Shaping a minibinder against ribonuclease VapC

The target was ribonuclease VapC from Betaproteobacteria: MSDPVFVDTSVLLFSEDGARPAEREQVLAWLRELWANRTGRMSVQVLNDFYLLATQRVNPRMPQGDARAEVRRYQHWRPWATDQATVESAWSLESRFSLPFADALVVASAKAQGCTRLLSLALPHEAVFDSVQVLNPIVTAP

The starting design was a helical minibinder of 73 residues: SISKLFSEAKEKFFKFFSSTGKSKYFERYFQLFVKQAESILKKNKDASEDELEKKLYKLFQNFFQYFEERFLN

The site had two neighbouring parts. One ran from the target's Phe97 through Ser98, Leu99 and Pro100 to Asp103. The other followed a loop from Leu121 to His125 into a strand bearing Glu126, Ala127, Val128 and Phe129. The binder's second helix lay against Phe97, Pro100 and the strand, while its third helix met the loop and Glu126.

Every structure here was computer-generated, and every effect on binding was predicted from those structures rather than measured. Each step was compared with the parent, meaning the best design up to that point.

We began with Q31R in the second helix, and the variant's predicted binding about matched the parent's. The binder's Gln31 had only grazed the target's Ser98, whereas arginine packed against it. That extra contact at the rim apparently counted for little, and Gln31 stayed.

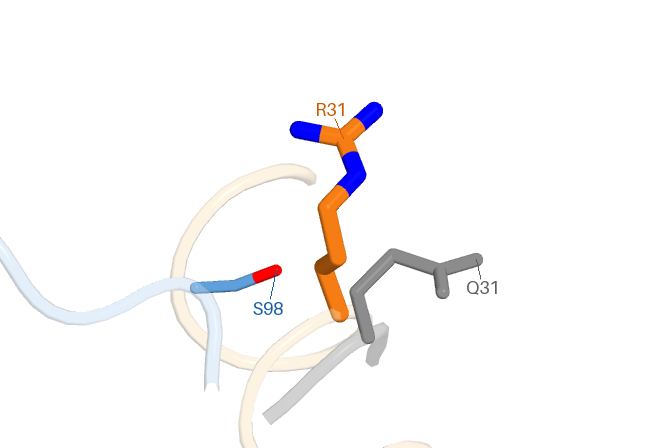
Q31R beside the target's Ser98, with the old side chain in gray, the new one in orange and target residues in blue. Dashes in these pictures mark polar contacts in a single prediction; the text follows the consensus of the predictions, so the two can differ.

The F63M mutation, in the third helix, severely compromised predicted affinity. The binder's Phe63 had rested on the target's Pro124, but with methionine the complex could not be modelled reliably. Aromatic rings stack well against proline, and a flexible chain was probably a poor substitute for that flat face. The parent was kept.

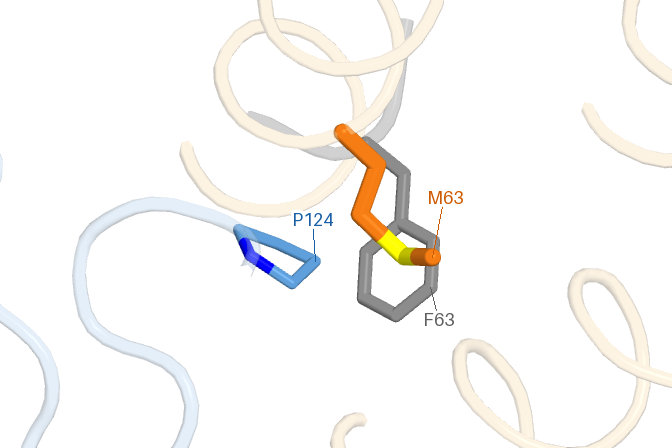
F63M beside the target's Pro124.

Next came R28W together with Q65F, and the better predicted binder was the parent, by a wide margin. The binder's Arg28 had leaned on the target's Pro100, while Gln65, on the third helix, had hardly reached the target's Val139. With two aromatic rings in their places, no dependable arrangement emerged. Neither mutation could be blamed individually, and both were dropped.

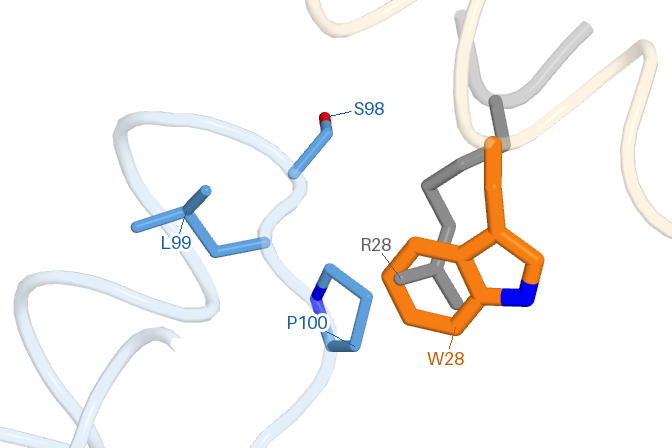
R28W with the target's Ser98, Leu99 and Pro100.

K58Y appeared, in the prediction, to impair binding greatly. Lys58, on the binder's third helix, had formed a salt bridge with the target's Glu126, and the tyrosine variant found no convincing placement. A bulky neutral ring may have been a poor neighbour for that carboxylate, so lysine remained.

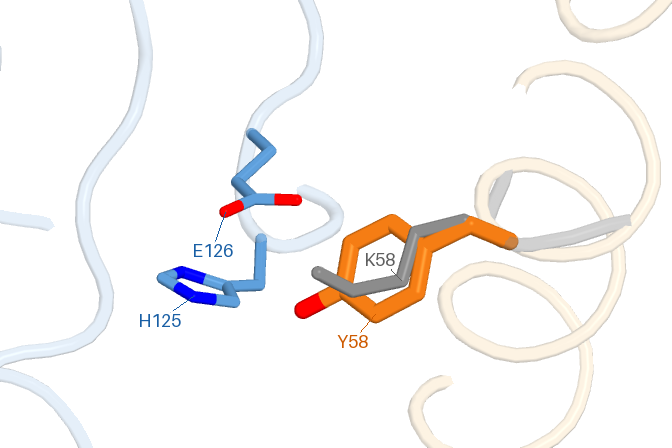
K58Y, laid onto the parent's pose, near the target's His125 and Glu126.

E69R, further along the third helix, could be thought of as a predicted upgrade to binding. Glu69 had just brushed the target's Asn136, and arginine made similarly faint contact with Leu121, Leu123, His125 and Asn136. The clearer changes lay elsewhere. The binder's Arg70 gained a salt bridge with the target's Asp103, and Arg28 gained hydrogen bonds with Ser98 and the backbone of Leu99, although Tyr66 lost its bond to the backbone of Ala122. Reversing the charge may have helped the binder settle against a site bearing acidic residues. This variant became the parent.

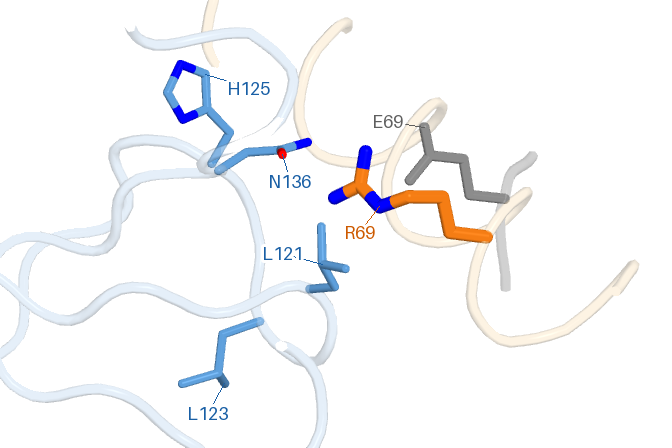
E69R with the target's Leu121, Leu123, His125 and Asn136.

Carrying Y66Q, the binder formed a weaker predicted interaction than the parent did. Its Tyr66 had lain across the target's Ala122, Leu123 and Pro124. Glutamine kept those contacts, reached Leu121 and hydrogen-bonded to the backbone of Ala122, yet the mutation was rejected. A slim polar chain probably covered this nonpolar stretch less well than a ring. The binder's Arg69 also came close to the target's Arg20, a possible source of repulsion.

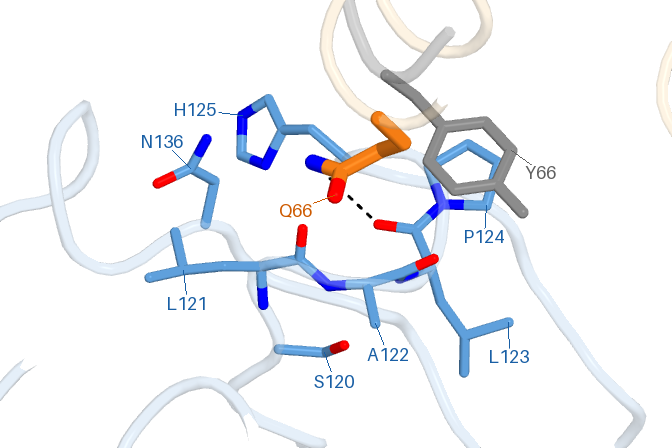
Y66Q beside the target's Ser120 to His125 and Asn136.

The Y29I mutation, in the second helix, sharply reduced computed affinity. The binder's Tyr29 had sat against the target's Pro100, and isoleucine left the complex without a trustworthy pose. As at position 63, an aromatic ring had been taken away from a proline, and nonpolar character alone did not seem enough to replace it. Tyr29 stayed.

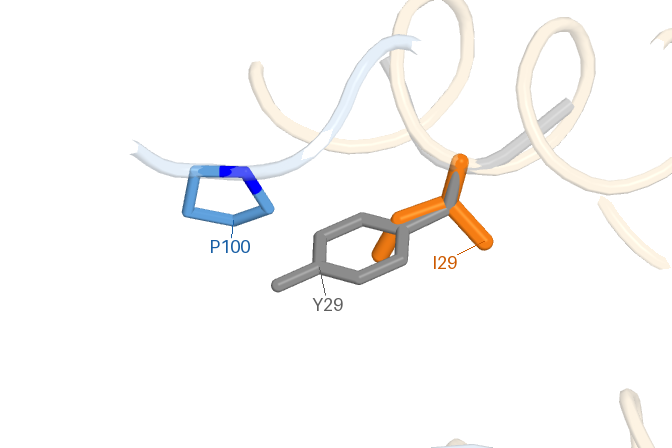
Y29I, laid onto the parent's pose, beside the target's Pro100.

The following step combined Q36S and N62S, one on each contacting helix, and the better predicted binder was the variant. Gln36 had packed against the target's Ala127 and hydrogen-bonded to the backbone of Val128, whereas serine made only light contact in that area. Ser62 kept the bond that Asn62 had made to the backbone of the target's His125, and also touched Pro124.

Around them, the binder's Leu32 gained contact with Phe97, Ser39 with Val128, and Leu59 with Ala127. Arg28 gave up its contact with Pro100 and a bond from its own backbone to Ser98, and Lys58 lost its salt bridge. Smaller side chains may have let the helices sit closer to the strand, though the credit could not be divided between them. Both serines were carried forward.

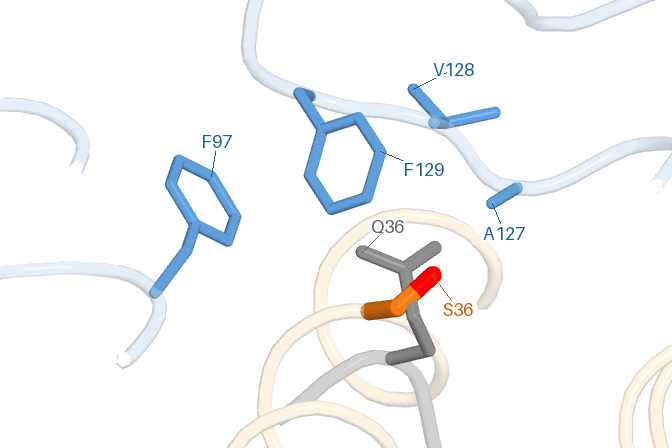
Q36S with the target's Phe97, Ala127, Val128 and Phe129.

L59M, in the third helix, appeared to have little effect on predicted binding. Leucine had touched the target's Ala127, while methionine lay against Glu126 in a shifted pose. The binder's Tyr25 and Arg28 made new contacts around Ser98, but Tyr29 left Pro100, Leu32 left Ser98, and Arg28 released the backbone of Leu99. Gains and losses seemingly cancelled, and Leu59 stayed.

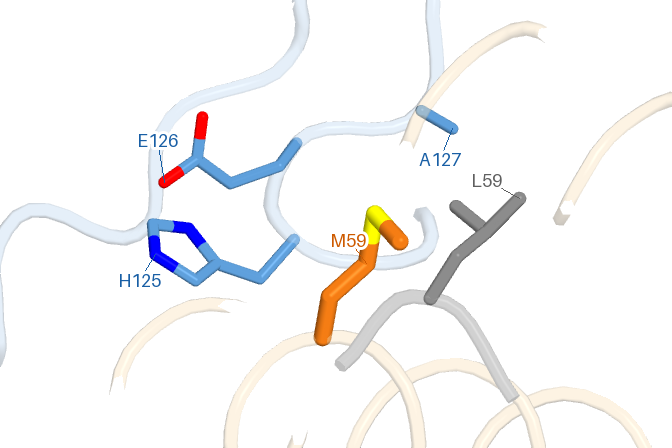
L59M near the target's His125, Glu126 and Ala127.

R28H amounted to a large downgrade in predicted binding. The binder's Arg28 had been donating hydrogen bonds to the backbone of the target's Ser98 and Leu99, and with histidine no reliable complex was obtained. A shorter, rigid ring may have been unable either to reach those carbonyls or to fit beside them. The parent stood.

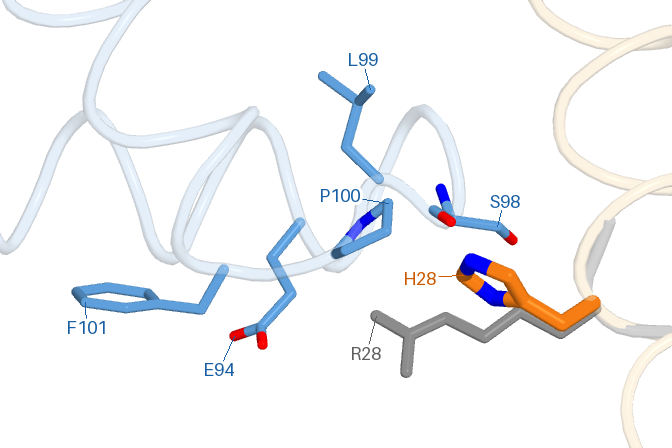
R28H, laid onto the parent's pose, with the target's Glu94, Ser98, Leu99, Pro100 and Phe101.

Carrying L32I and R70F, the binder formed a far weaker predicted interaction than the parent did. Leu32, on the second helix, had nestled among the target's Phe97, Ser98, Leu99 and Phe129. Arg70, on the third, had touched Pro100 and paired with Asp103. The variant could not be placed with any certainty and was discarded. Altered branching in a snug hollow, the missing positive charge, or both could have been responsible.

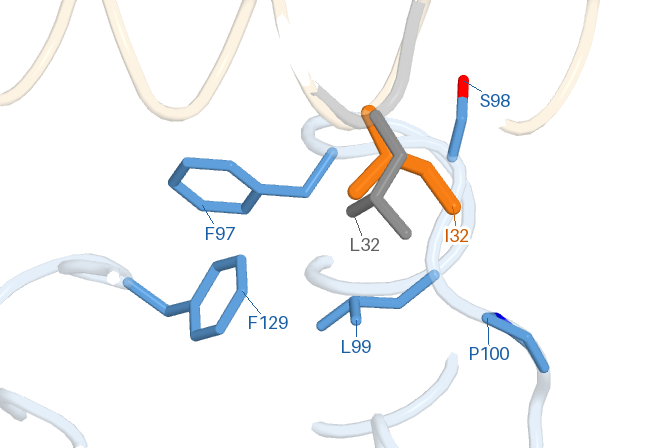
L32I with the target's Phe97, Ser98, Leu99, Pro100 and Phe129.

The R28T mutation largely spared predicted affinity. Threonine gave up arginine's hydrogen bonds and rested on the target's Phe97 as the pose shifted. The binder's Tyr29 left Pro100 and bonded to the backbone of Phe97 and Ser98, Tyr25 met Ser98, and Leu32 lost touch with Ser98 and Leu99. So arginine was not indispensable, and a small residue perhaps allowed a rearrangement that histidine's ring did not. With no clear gain, Arg28 remained.

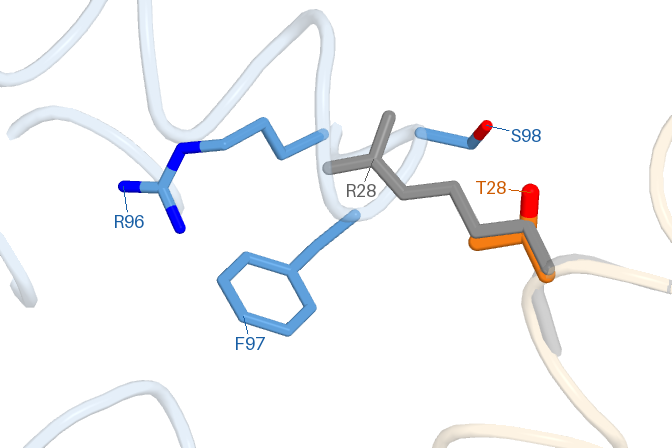
R28T near the target's Arg96, Phe97 and Ser98, with the parent laid onto the new pose.

Between the parent and the S36I variant, the better predicted binder was the parent, by far. The binder's Ser36 had lightly touched the target's Phe97, Ala127, Val128 and Phe129, and isoleucine yielded no credible pose. Since the longer glutamine had been accommodated earlier, size alone was an unlikely explanation. Branching close to the helix, or the loss of a polar group facing the strand's backbone, seemed more plausible. Serine was retained.

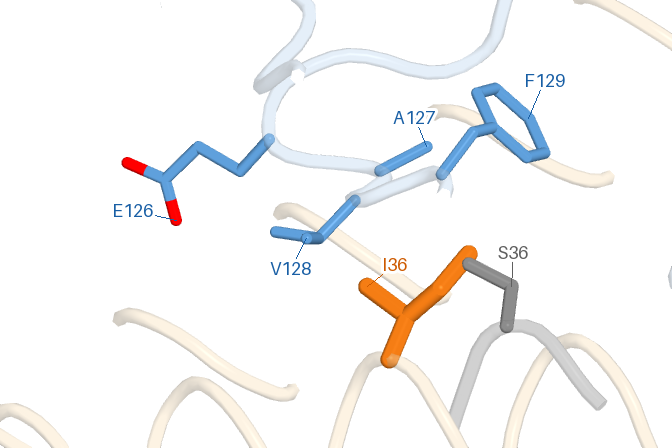
S36I with the target's Glu126, Ala127, Val128 and Phe129.

F63V and Y66W, made together in the third helix, appeared to impair predicted binding severely. Valine kept phenylalanine's contact with the target's Pro124 but lost Ala127. Tryptophan stayed on Leu123 and Pro124, reached Leu99 and Pro100, and traded tyrosine's hydrogen bond to Asp103 for one to the backbone of Ala122. On the second helix, Arg28, Tyr29 and Leu32 each lost a contact. The larger ring may have displaced that helix, but F63M had already shown position 63 to be sensitive, so the cause stayed unresolved. Neither mutation was kept.

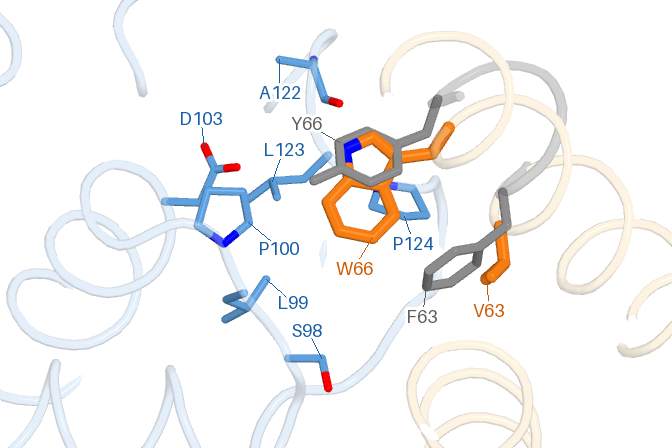
Y66W and F63V with the target's Ser98, Leu99, Pro100, Asp103, Ala122, Leu123 and Pro124.

Q31K could be regarded as roughly neutral for predicted binding. Glutamine had skimmed the target's Phe97 and Ser98, and lysine packed against Ser98, much as arginine had. The backbone of the binder's Arg28 gained a bond to Ser98, while Phe63 lost Ala127 and Arg69 lost a bond to the backbone of Ala122. Position 31 again seemed indifferent among long polar residues, and glutamine stayed.

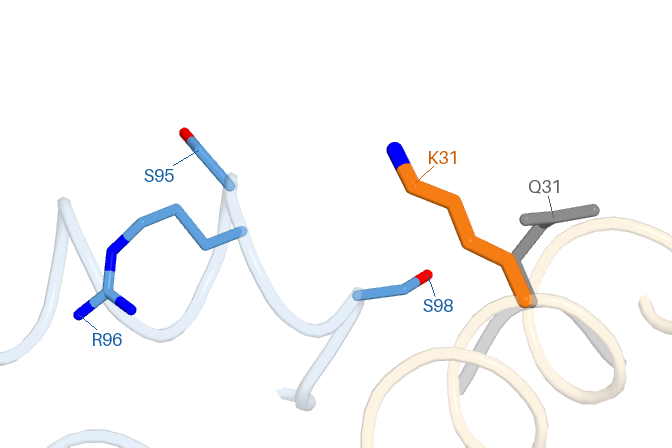
Q31K near the target's Ser95, Arg96 and Ser98.

Carrying K58R, the binder formed a stronger predicted interaction than the parent did. Since the two serines had arrived, its Lys58 had scarcely reached the target's Glu126, and arginine restored the salt bridge. Its longer reach and broad charged tip probably suited the gap better. The variant became the parent.

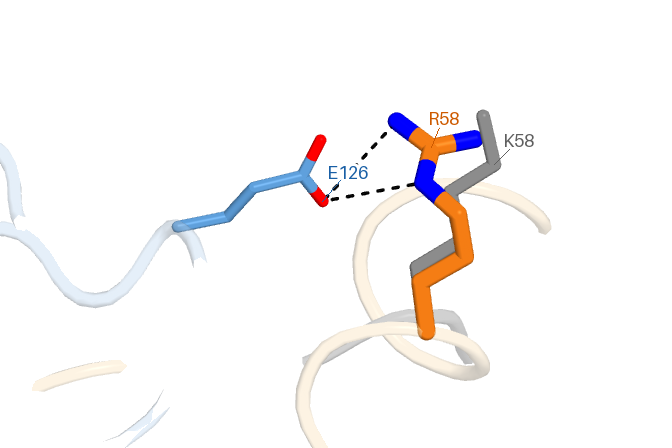
K58R beside the target's Glu126.

The I40V mutation, in the second helix, boosted predicted affinity. Isoleucine and valine both packed against the target's Val128, so the contacts did not explain the gain. Removing one carbon may simply have eased the fit, and valine was kept.

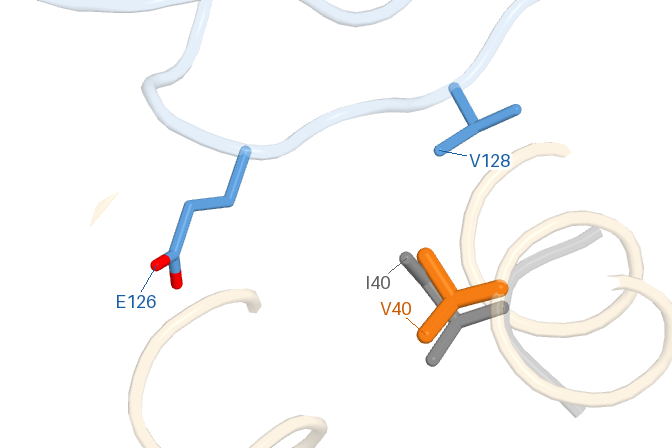
I40V near the target's Glu126 and Val128.

That variant was the best design overall. It carried Q36S, I40V, K58R, N62S and E69R, had a confidently modelled interface, and was predicted to bind far better than the starting design.

Its sequence was: SISKLFSEAKEKFFKFFSSTGKSKYFERYFQLFVKSAESVLKKNKDASEDELEKKLYRLFQSFFQYFERRFLN

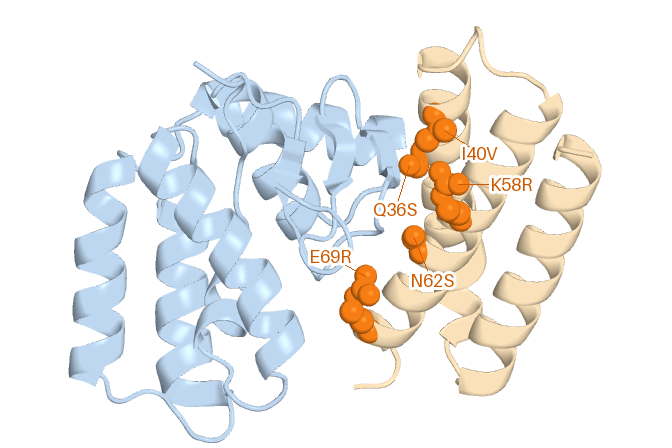
The final complex, with the target in pale blue, the binder in pale orange and the side chains that differ from the start as orange spheres.

So what did this target want from a binder? The predictions favored aromatic rings against its two prolines, with the binder's Tyr29 on Pro100 and Phe63 and Tyr66 on Pro124. Leu32 filled the hollow by the target's Phe97 and Phe129, though it was never changed alone. Along the strand and loop, they favored compact residues: valine at binder position 40, against Val128, and the pair of serines at 36 and 62, which ended up hydrogen-bonded to the backbone of Val128 and His125.

Around that core, the predictions favored arginine. The binder's Arg58 paired with the target's Glu126 and Arg70 with Asp103, while Arg69 bonded to the backbone of Leu121 and Ala122, and Arg28 to that of Ser98 and Leu99. There was latitude for lysine or arginine at binder position 31, methionine at 59 and threonine at 28. The changes to avoid, by these predictions, were removing the rings at 29, 63 or 66, and placing histidine at 28, isoleucine at 36 or tyrosine at 58.